The target is a STAS/SEC14 domain-containing protein from Marinicauda algicola.

Target sequence: MDHCAPPGAEIDYDGGLRALVVTVRGDRTVEMARSLMAAMQERMRAHGTNRLLFDGREAAYQLDLQESIDAFLDISRAAEGWQIALLFALDQRETGVIMQTTGTTRWNLVRLFHDVQAARDWLAGTSD

Starting nanobody, numbered sequentially along the chain: EVQLVESGGGLVQAGGSLRLSCVASGIDLEDRILAWYRQPPGNERDWVATIIAEFIYYADSVKGRFTVSRDNAKNTLYLQMNSLEPEDTATYYCWDYFDKIWGQGTLVTVSS

This is the structural model for those sequences.
Amino acid sequence: MDHCAPPGAEIDYDGGLRALVVTVRGDRTVEMARSLMAAMQERMRAHGTNRLLFDGREAAYQLDLQESIDAFLDISRAAEGWQIALLFALDQRETGVIMQTTGTTRWNLVRLFHDVQAARDWLAGTSD
Amino acid sequence: EVQLVESGGGLVQAGGSLRLSCVASGIDLEDRILAWYRQPPGNERDWVATIIAEFIYYADSVKGRFTVSRDNAKNTLYLQMNSLEPEDTATYYCWDYFDKIWGQGTLVTVSS
Repeated sequence: MDHCAPPGAEIDYDGGLRALVVTVRGDRTVEMARSLMAAMQERMRAHGTNRLLFDGREAAYQLDLQESIDAFLDISRAAEGWQIALLFALDQRETGVIMQTTGTTRWNLVRLFHDVQAARDWLAGTSD
Repeated sequence: EVQLVESGGGLVQAGGSLRLSCVASGIDLEDRILAWYRQPPGNERDWVATIIAEFIYYADSVKGRFTVSRDNAKNTLYLQMNSLEPEDTATYYCWDYFDKIWGQGTLVTVSS
């Protein structure tokens, strides 16, 4: 049985990028992030990809710093080996940096973008 | 192997200043989420400050008096402590959230 995406999240597959394209909207919690990770893992396996475009430009994250750091670090271990483009608006820089930092491990590639085409080019390998 | 080594503690009069250092090996501090904690005598460790990239967060009790900075070339985290009060007396530790590593601590004593 497939894991359902949490409220406000859509998981799509872009065959040209061979990547999941995930869009999140509205207020986001750590528990929603855990549910979304489970759904993304299932879809990654189904499509045979480890590439992700994560579009959070329409989301609002309320981060309690001390409670969130350990939780997001734990969630990020599930993304081992993934290449992740994080797409956030310019006024979301703090959120984007926190997610890039907690998402980065020795085995992940995580990069923050503010331009959708730059993010797509990076995932496709046209930019070093 | 990840190691964090604090230094710079000592005895200082109230109103004085000290700068603490935390030198890391085995990791690049630029890539980590780091914190300063302190343990007053006979008490639990208390959070002082956290740094994530260019963002720095402070406990209310130290805001405006303490400043965190990082020198990536020296792989060192700093805590500049100004306007010290006797209540700031504690052993100060740096902490790496990713590997869950404490340093050995450096003692700060603030006398009246």

Every structure and binding outcome described here is a computed prediction, and none has been measured.

## Step 1: Y57E/F98Y

With Y57E/F98Y, predicted binding worsens. In the binder's CDR2, Tyr57 lies against target Leu65 and Glu94, hydrogen bonding to the latter. Glutamate keeps only Leu65 and may be repelled by Glu94. In CDR3, Tyr98 trades the phenylalanine's contact with target Thr105 for Leu73 and a hydrogen bond to the Thr104 backbone. The two effects cannot be separated, and the starting design remains the current lead.

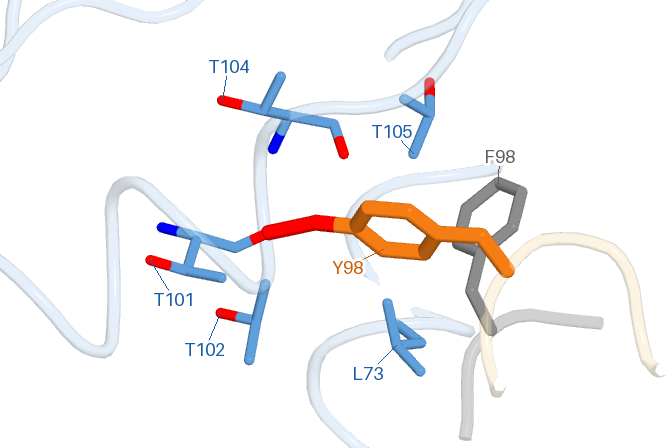
F98Y near target Leu73, Thr104 and Thr105, with the old side chain gray, the new one orange and target residues blue. These views use one predicted model apiece and draw its polar contacts as dashes; the discussion ignores those that don't recur across predictions.

## Step 2: I33H/T50W/Y97W/F98M

All told, the I33H/T50W/Y97W/F98M variant is predicted to bind far more weakly. No reliable bound arrangement emerges. In the lead, binder Ile33 (CDR1) touches target Ile69 and Thr101, while Thr50, Tyr97 and Phe98 meet target Leu65, Ile69 and Thr105, respectively. Two tryptophans and a polar histidine may crowd this surface, but no single mutation can be blamed.

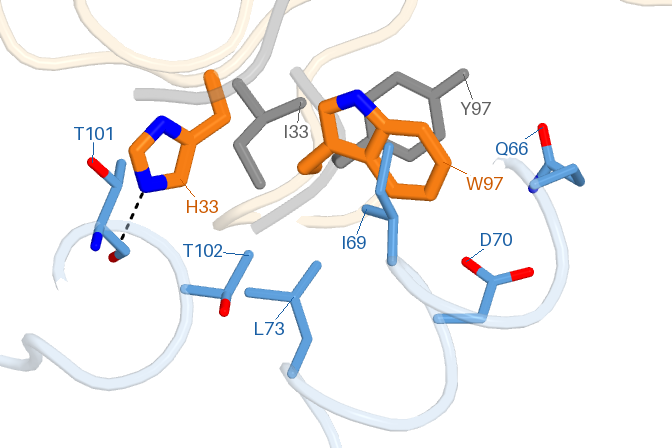
Y97W and I33H, with target Gln66, Ile69, Leu73 and Thr101.

## Step 3: D28I/L29V/F55L/F98V

Per the model, D28I/L29V/F55L/F98V probably enhances recognition of the target. CDR1 positions 28 and 29 make no lasting contact before or after. In CDR2, Leu55 keeps target Glu94 and Val97 but gives up Arg93, while Val98 leaves target Thr105 and only grazes Leu73. Binder Ile33 gains target Thr102, and binder Tyr97 packs against target Gln66. Smaller side chains may let the loops settle closer, though the credit cannot be divided. This variant becomes the current lead.

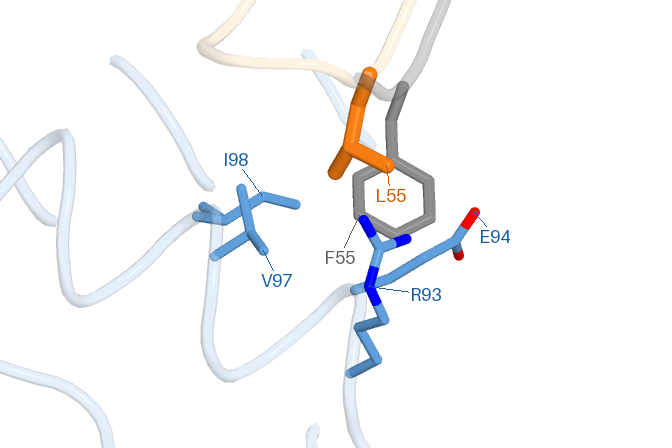
F55L beside target Arg93, Glu94 and Val97.

## Step 4: I52W/Y97Q

The I52W/Y97Q variant's modelled grip on the target is much looser than before. The nanobody docks differently. Its Ile52 (CDR2) had rested on target Ile98 and Thr101, whereas tryptophan meets Arg93, Glu94 and Val97. Its Tyr97 had hydrogen bonded to target Gln66 and covered Ile69, whereas glutamine bonds to Gln100. Excess bulk at 52, the missing ring at 97, or both could explain the shift.

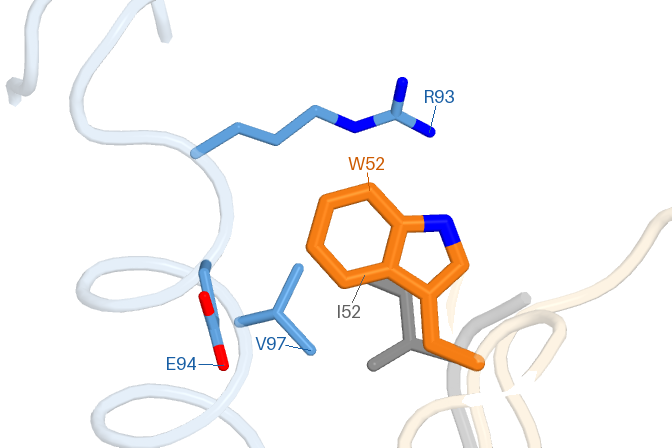
I52W with target Arg93, Glu94 and Val97, the old binder laid onto the new pose.

## Step 5: L55Y/Y57V

For L55Y/Y57V, predicted binding deteriorates relative to the current lead. Binder Tyr55 touches target Glu94 and Val97 just as leucine did, but Val57 keeps only Leu65 and loses Glu94. Framework Trp47 also moves from target Leu65 to Gln66. The short valine is the likelier cause, since it cannot span the two target residues that tyrosine joins.

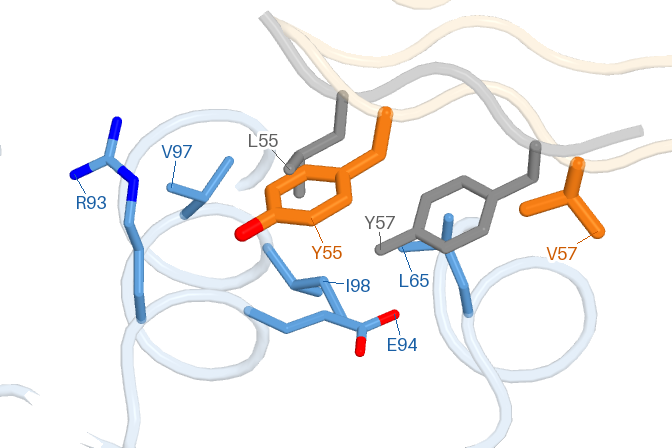
L55Y and Y57V, with target Leu65, Glu94 and Val97.

## Step 6: K100R

Engineered into the current lead, K100R is expected to preserve binding. Binder Lys100 in CDR3 has no persistent partner in this lead, and arginine forms a salt bridge with target Asp74. The ion pair brings no evident gain, perhaps because water competes for both charges, so lysine stays.

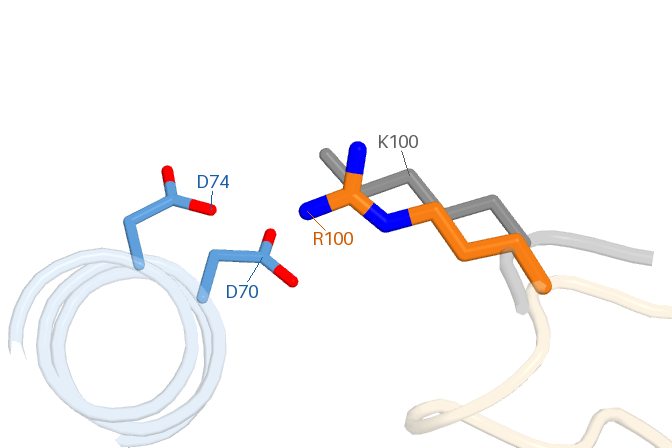
K100R near target Asp70 and Asp74.

## Step 7: R32A/D99N

With R32A/D99N, predicted binding improves. Neither binder position, 32 in CDR1 or 99 in CDR3, holds a steady contact before or after, so contacts do not explain the gain. Removing two charges might alter the shape of the neighbouring binding loops. Both mutations enter the current lead.

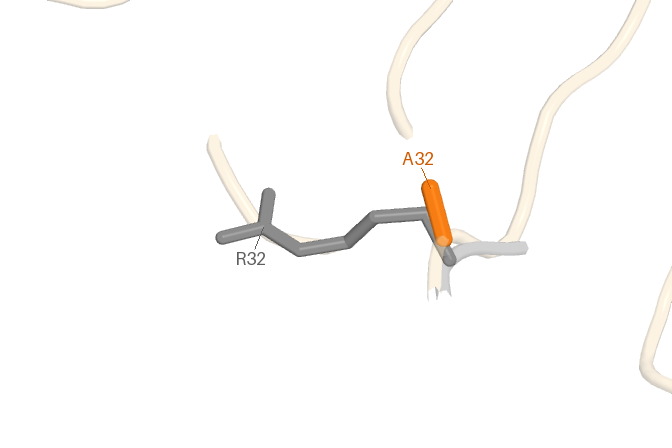
R32A, with no target residue close enough to be drawn.

## Step 8: I28T/D31L/I56L/N99D

Overall, the I28T/D31L/I56L/N99D variant is predicted to bind about as well as the current lead. Binder positions 28, 31 and 56 remain without stable contacts, while the restored Asp99 forms a salt bridge with target Arg106. As in step 6, an added ion pair comes without a net benefit, although the accompanying mutations could mask one. The lead is unchanged.

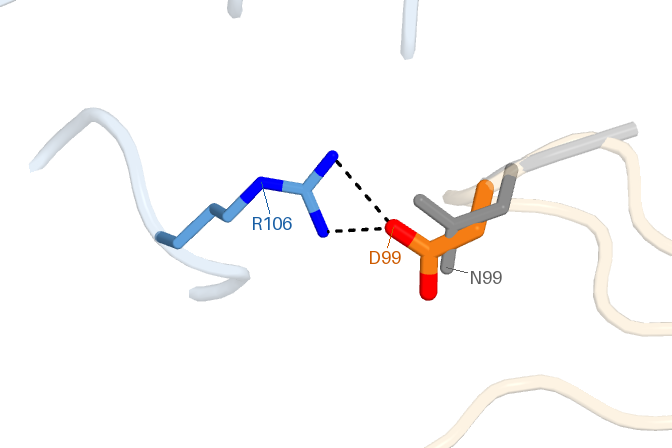
N99D beside target Arg106.

## Step 9: V98Q

According to the model, V98Q probably leaves recognition of the target intact. Glutamine leans on target Leu73 as valine does, presumably through its methylene groups. A salt bridge between binder Lys100 and target Asp70, present in this lead, disappears at no apparent cost. Position 98 thus tolerates a polar side chain, but valine is retained.

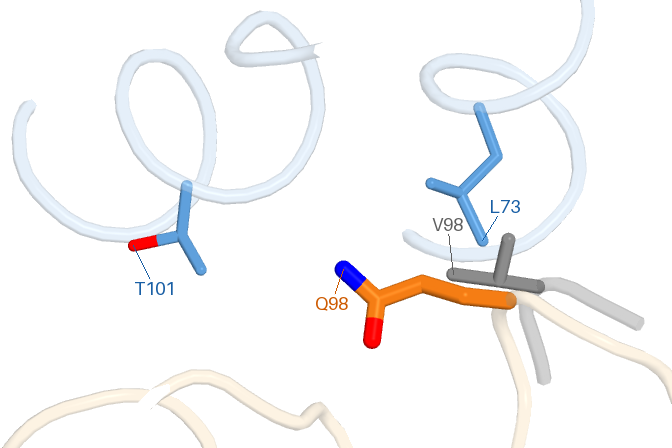
V98Q near target Leu73 and Thr101.

## Step 10: Y57W

The Y57W variant's computed grip is essentially no tighter or looser than before. Tryptophan keeps the contacts with target Leu65 and Glu94, including the hydrogen bond, and adds Ile98. Binder Ile52 meanwhile exchanges target Ile98 for Ile69. Like tyrosine, tryptophan combines a broad ring with a hydrogen bond donor, which probably explains their equivalence. Tyr57 stays.

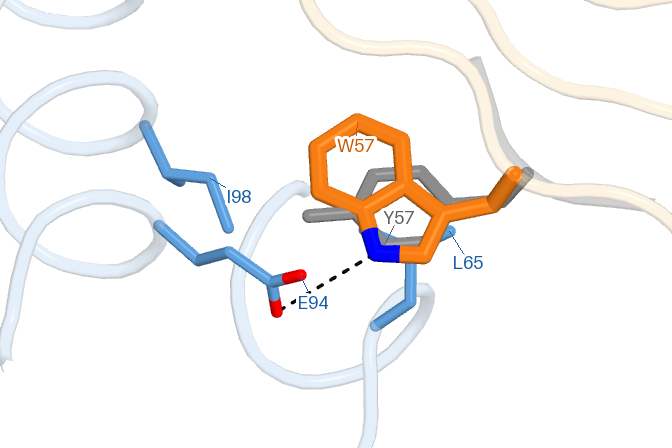
Y57W among target Leu65, Glu94 and Ile98.

## Step 11: I33V/Y57N

For I33V/Y57N, predicted binding deteriorates sharply. Binder Ile33 reaches target Ile69, Thr101 and Thr102, but valine, one carbon shorter, reaches only Ile69. Asn57 keeps target Leu65 and loses Glu94, and binder Trp47 comes away from Leu65. Two central side chains shrink together, plausibly leaving the interface underpacked.

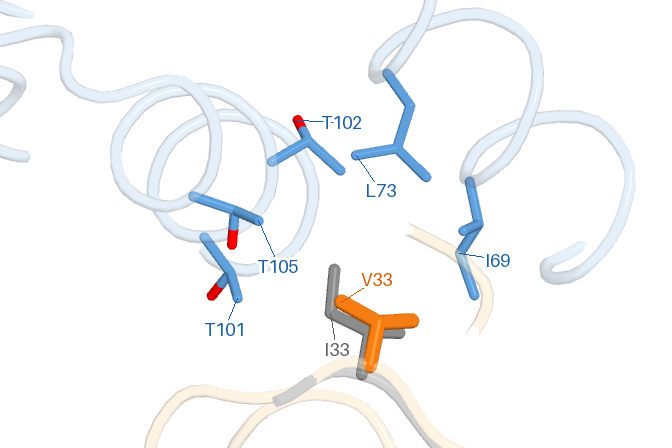
I33V with target Ile69, Thr101 and Thr102.

## Step 12: I33P/E54Q/L55F/Y57H

Introduced into the current lead, I33P/E54Q/L55F/Y57H greatly loosens modelled binding. Binder Pro33 retains only target Thr101, and Gln54 in CDR2 merely brushes target Val97, against which glutamate had packed. Phe55 regains target Arg93, and His57 preserves the tyrosine's contacts and hydrogen bond. The largest loss of packing is at position 33, making proline the main suspect, though it is not tested alone.

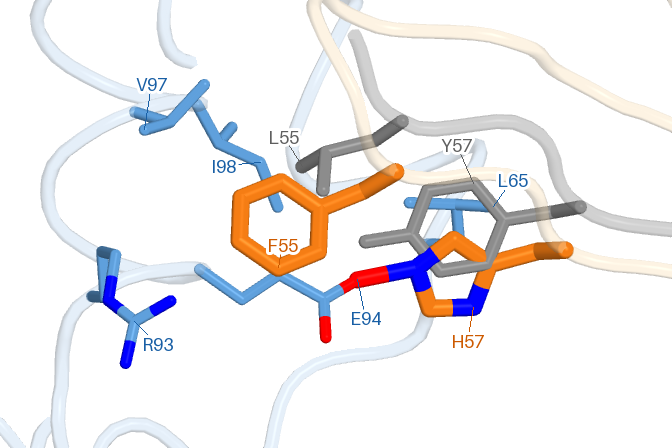
L55F and Y57H, with target Leu65, Arg93, Glu94 and Val97.

## Step 13: Y57N

With Y57N alone, predicted binding worsens. Asparagine can donate a hydrogen bond but appears too short to reach target Glu94. It touches only Leu65, which binder Trp47 again releases. The decline is smaller than in step 11, made on the same lead, implying that I33V adds a penalty of its own there.

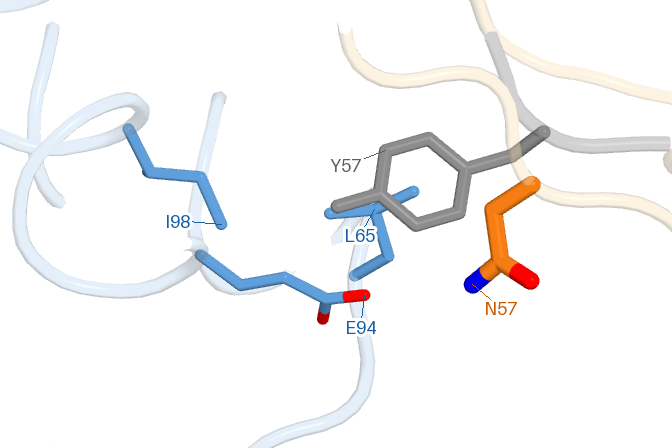
Y57N near target Leu65, Glu94 and Ile98.

## Step 14: I33N

On the whole, the I33N variant is expected to bind far more weakly. The model finds no dependable placement for it. Asparagine is close to isoleucine in size, but its amide is probably costly to bury against target Ile69 and the methyl groups of Thr101 and Thr102. This single mutation points to binder position 33 as a hydrophobic anchor.

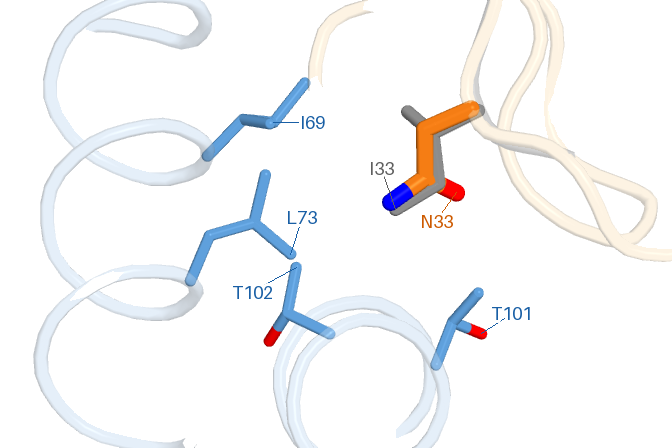
I33N with target Ile69, Thr101 and Thr102, the variant laid onto the earlier design's pose.

## Step 15: V98P

Per the model, V98P probably enhances recognition of the target. Proline keeps the valine's contact with target Leu73 and adds Thr105. Its ring also restricts the backbone, which may hold CDR3 in a shape suited to this helical surface. The gain comes despite loss of the salt bridge from binder Lys100 to target Asp70. The variant becomes the current lead.

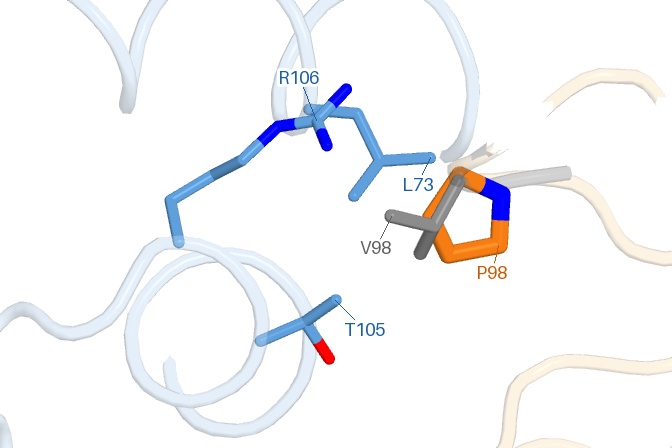
V98P beside target Leu73 and Thr105.

## Step 16: Y57N with Pro98

Made on the new lead, Y57N leaves the predicted grip much looser than before. Binder Tyr57 had joined target Leu65 and Glu94, and with asparagine no confident complex is obtained. Pro98 evidently cannot compensate, although the contacts do not show why the penalty exceeds that in step 13.

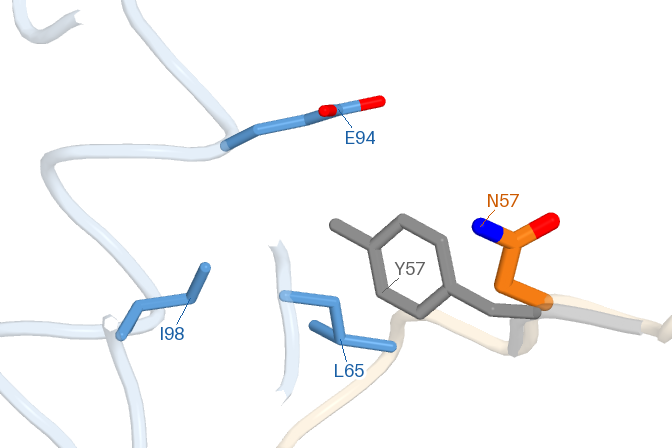
Y57N with target Leu65, Glu94 and Ile98, the variant laid onto the earlier design's pose.

## Step 17: I33F

For I33F, computed binding deteriorates markedly. Phenylalanine keeps target Ile69 and Thr102 but loses Thr101 and extends to Leu73, which binder Pro98 no longer touches. Hydrophobicity alone therefore seems insufficient, as the larger ring apparently intrudes on its neighbour's site.

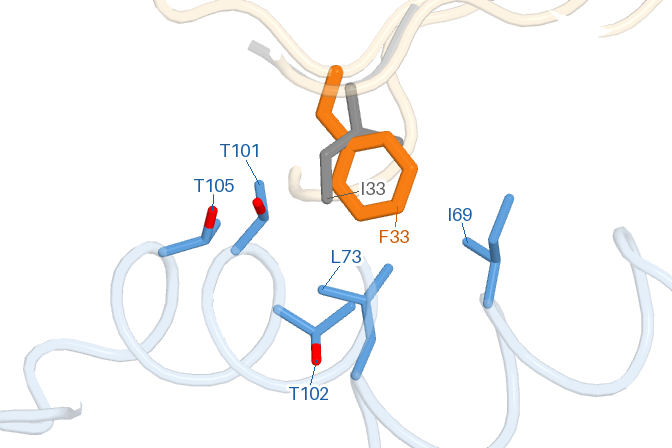
I33F among target Ile69, Leu73, Thr101 and Thr102.

## Step 18: T50P

Placed in the current lead, T50P is predicted to loosen binding. Both threonine and proline at this CDR2 position touch target Leu65, so the contacts offer no explanation. Proline lacks a backbone NH and may disturb the β-strand leading into the loop. Thr50 is kept.

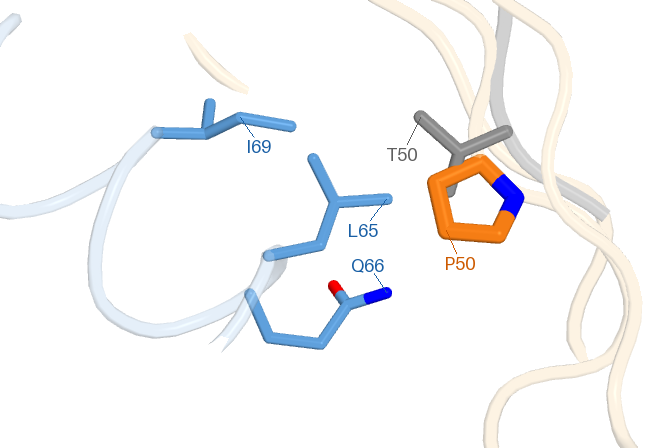
T50P near target Leu65, Gln66 and Ile69.

## The resulting design

The best design is that of step 15, carrying D28I/L29V/R32A/F55L/D99N/F98P relative to the start. It is predicted to bind far better than the starting nanobody, and its interface is modelled with confidence.

Final sequence: EVQLVESGGGLVQAGGSLRLSCVASGIIVEDAILAWYRQPPGNERDWVATIIAELIYYADSVKGRFTVSRDNAKNTLYLQMNSLEPEDTATYYCWDYPNKIWGQGTLVTVSS

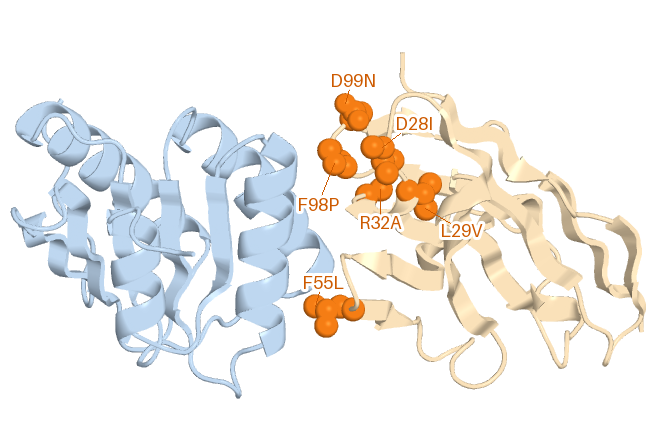
The whole final complex, with the target pale blue, the binder pale orange and side chains that differ from the start as orange spheres.

The predictions favor close, largely hydrophobic packing against the target's helices, carried above all by binder positions 33 and 57. Position 33 suits isoleucine, which fits against target Ile69, Thr101 and Thr102; every variant with a smaller, larger or polar replacement fares much worse. Position 57 calls for an aromatic hydrogen bond donor, tyrosine or tryptophan, spanning target Leu65 and Glu94. Proline is preferred at 98, against target Leu73 and Thr105.

Around these, the favored design keeps Trp47 and Thr50 on target Leu65, Ile52 on Ile98 and Thr101, and Leu55 on Glu94 and Val97. Its Tyr97 meets target Gln66 and Ile69, and its Glu54 pairs with target Arg93. Most of these positions are varied only in combination, and Trp47 not at all, so their requirements are less certain.

The predictions argue against short or acidic side chains at 57, proline at 50 and, more tentatively, tryptophan at 52 or loss of the tyrosine at 97. They give little reason to pursue salt bridges from binder positions 99 and 100, which come and go without any clear effect on modelled binding.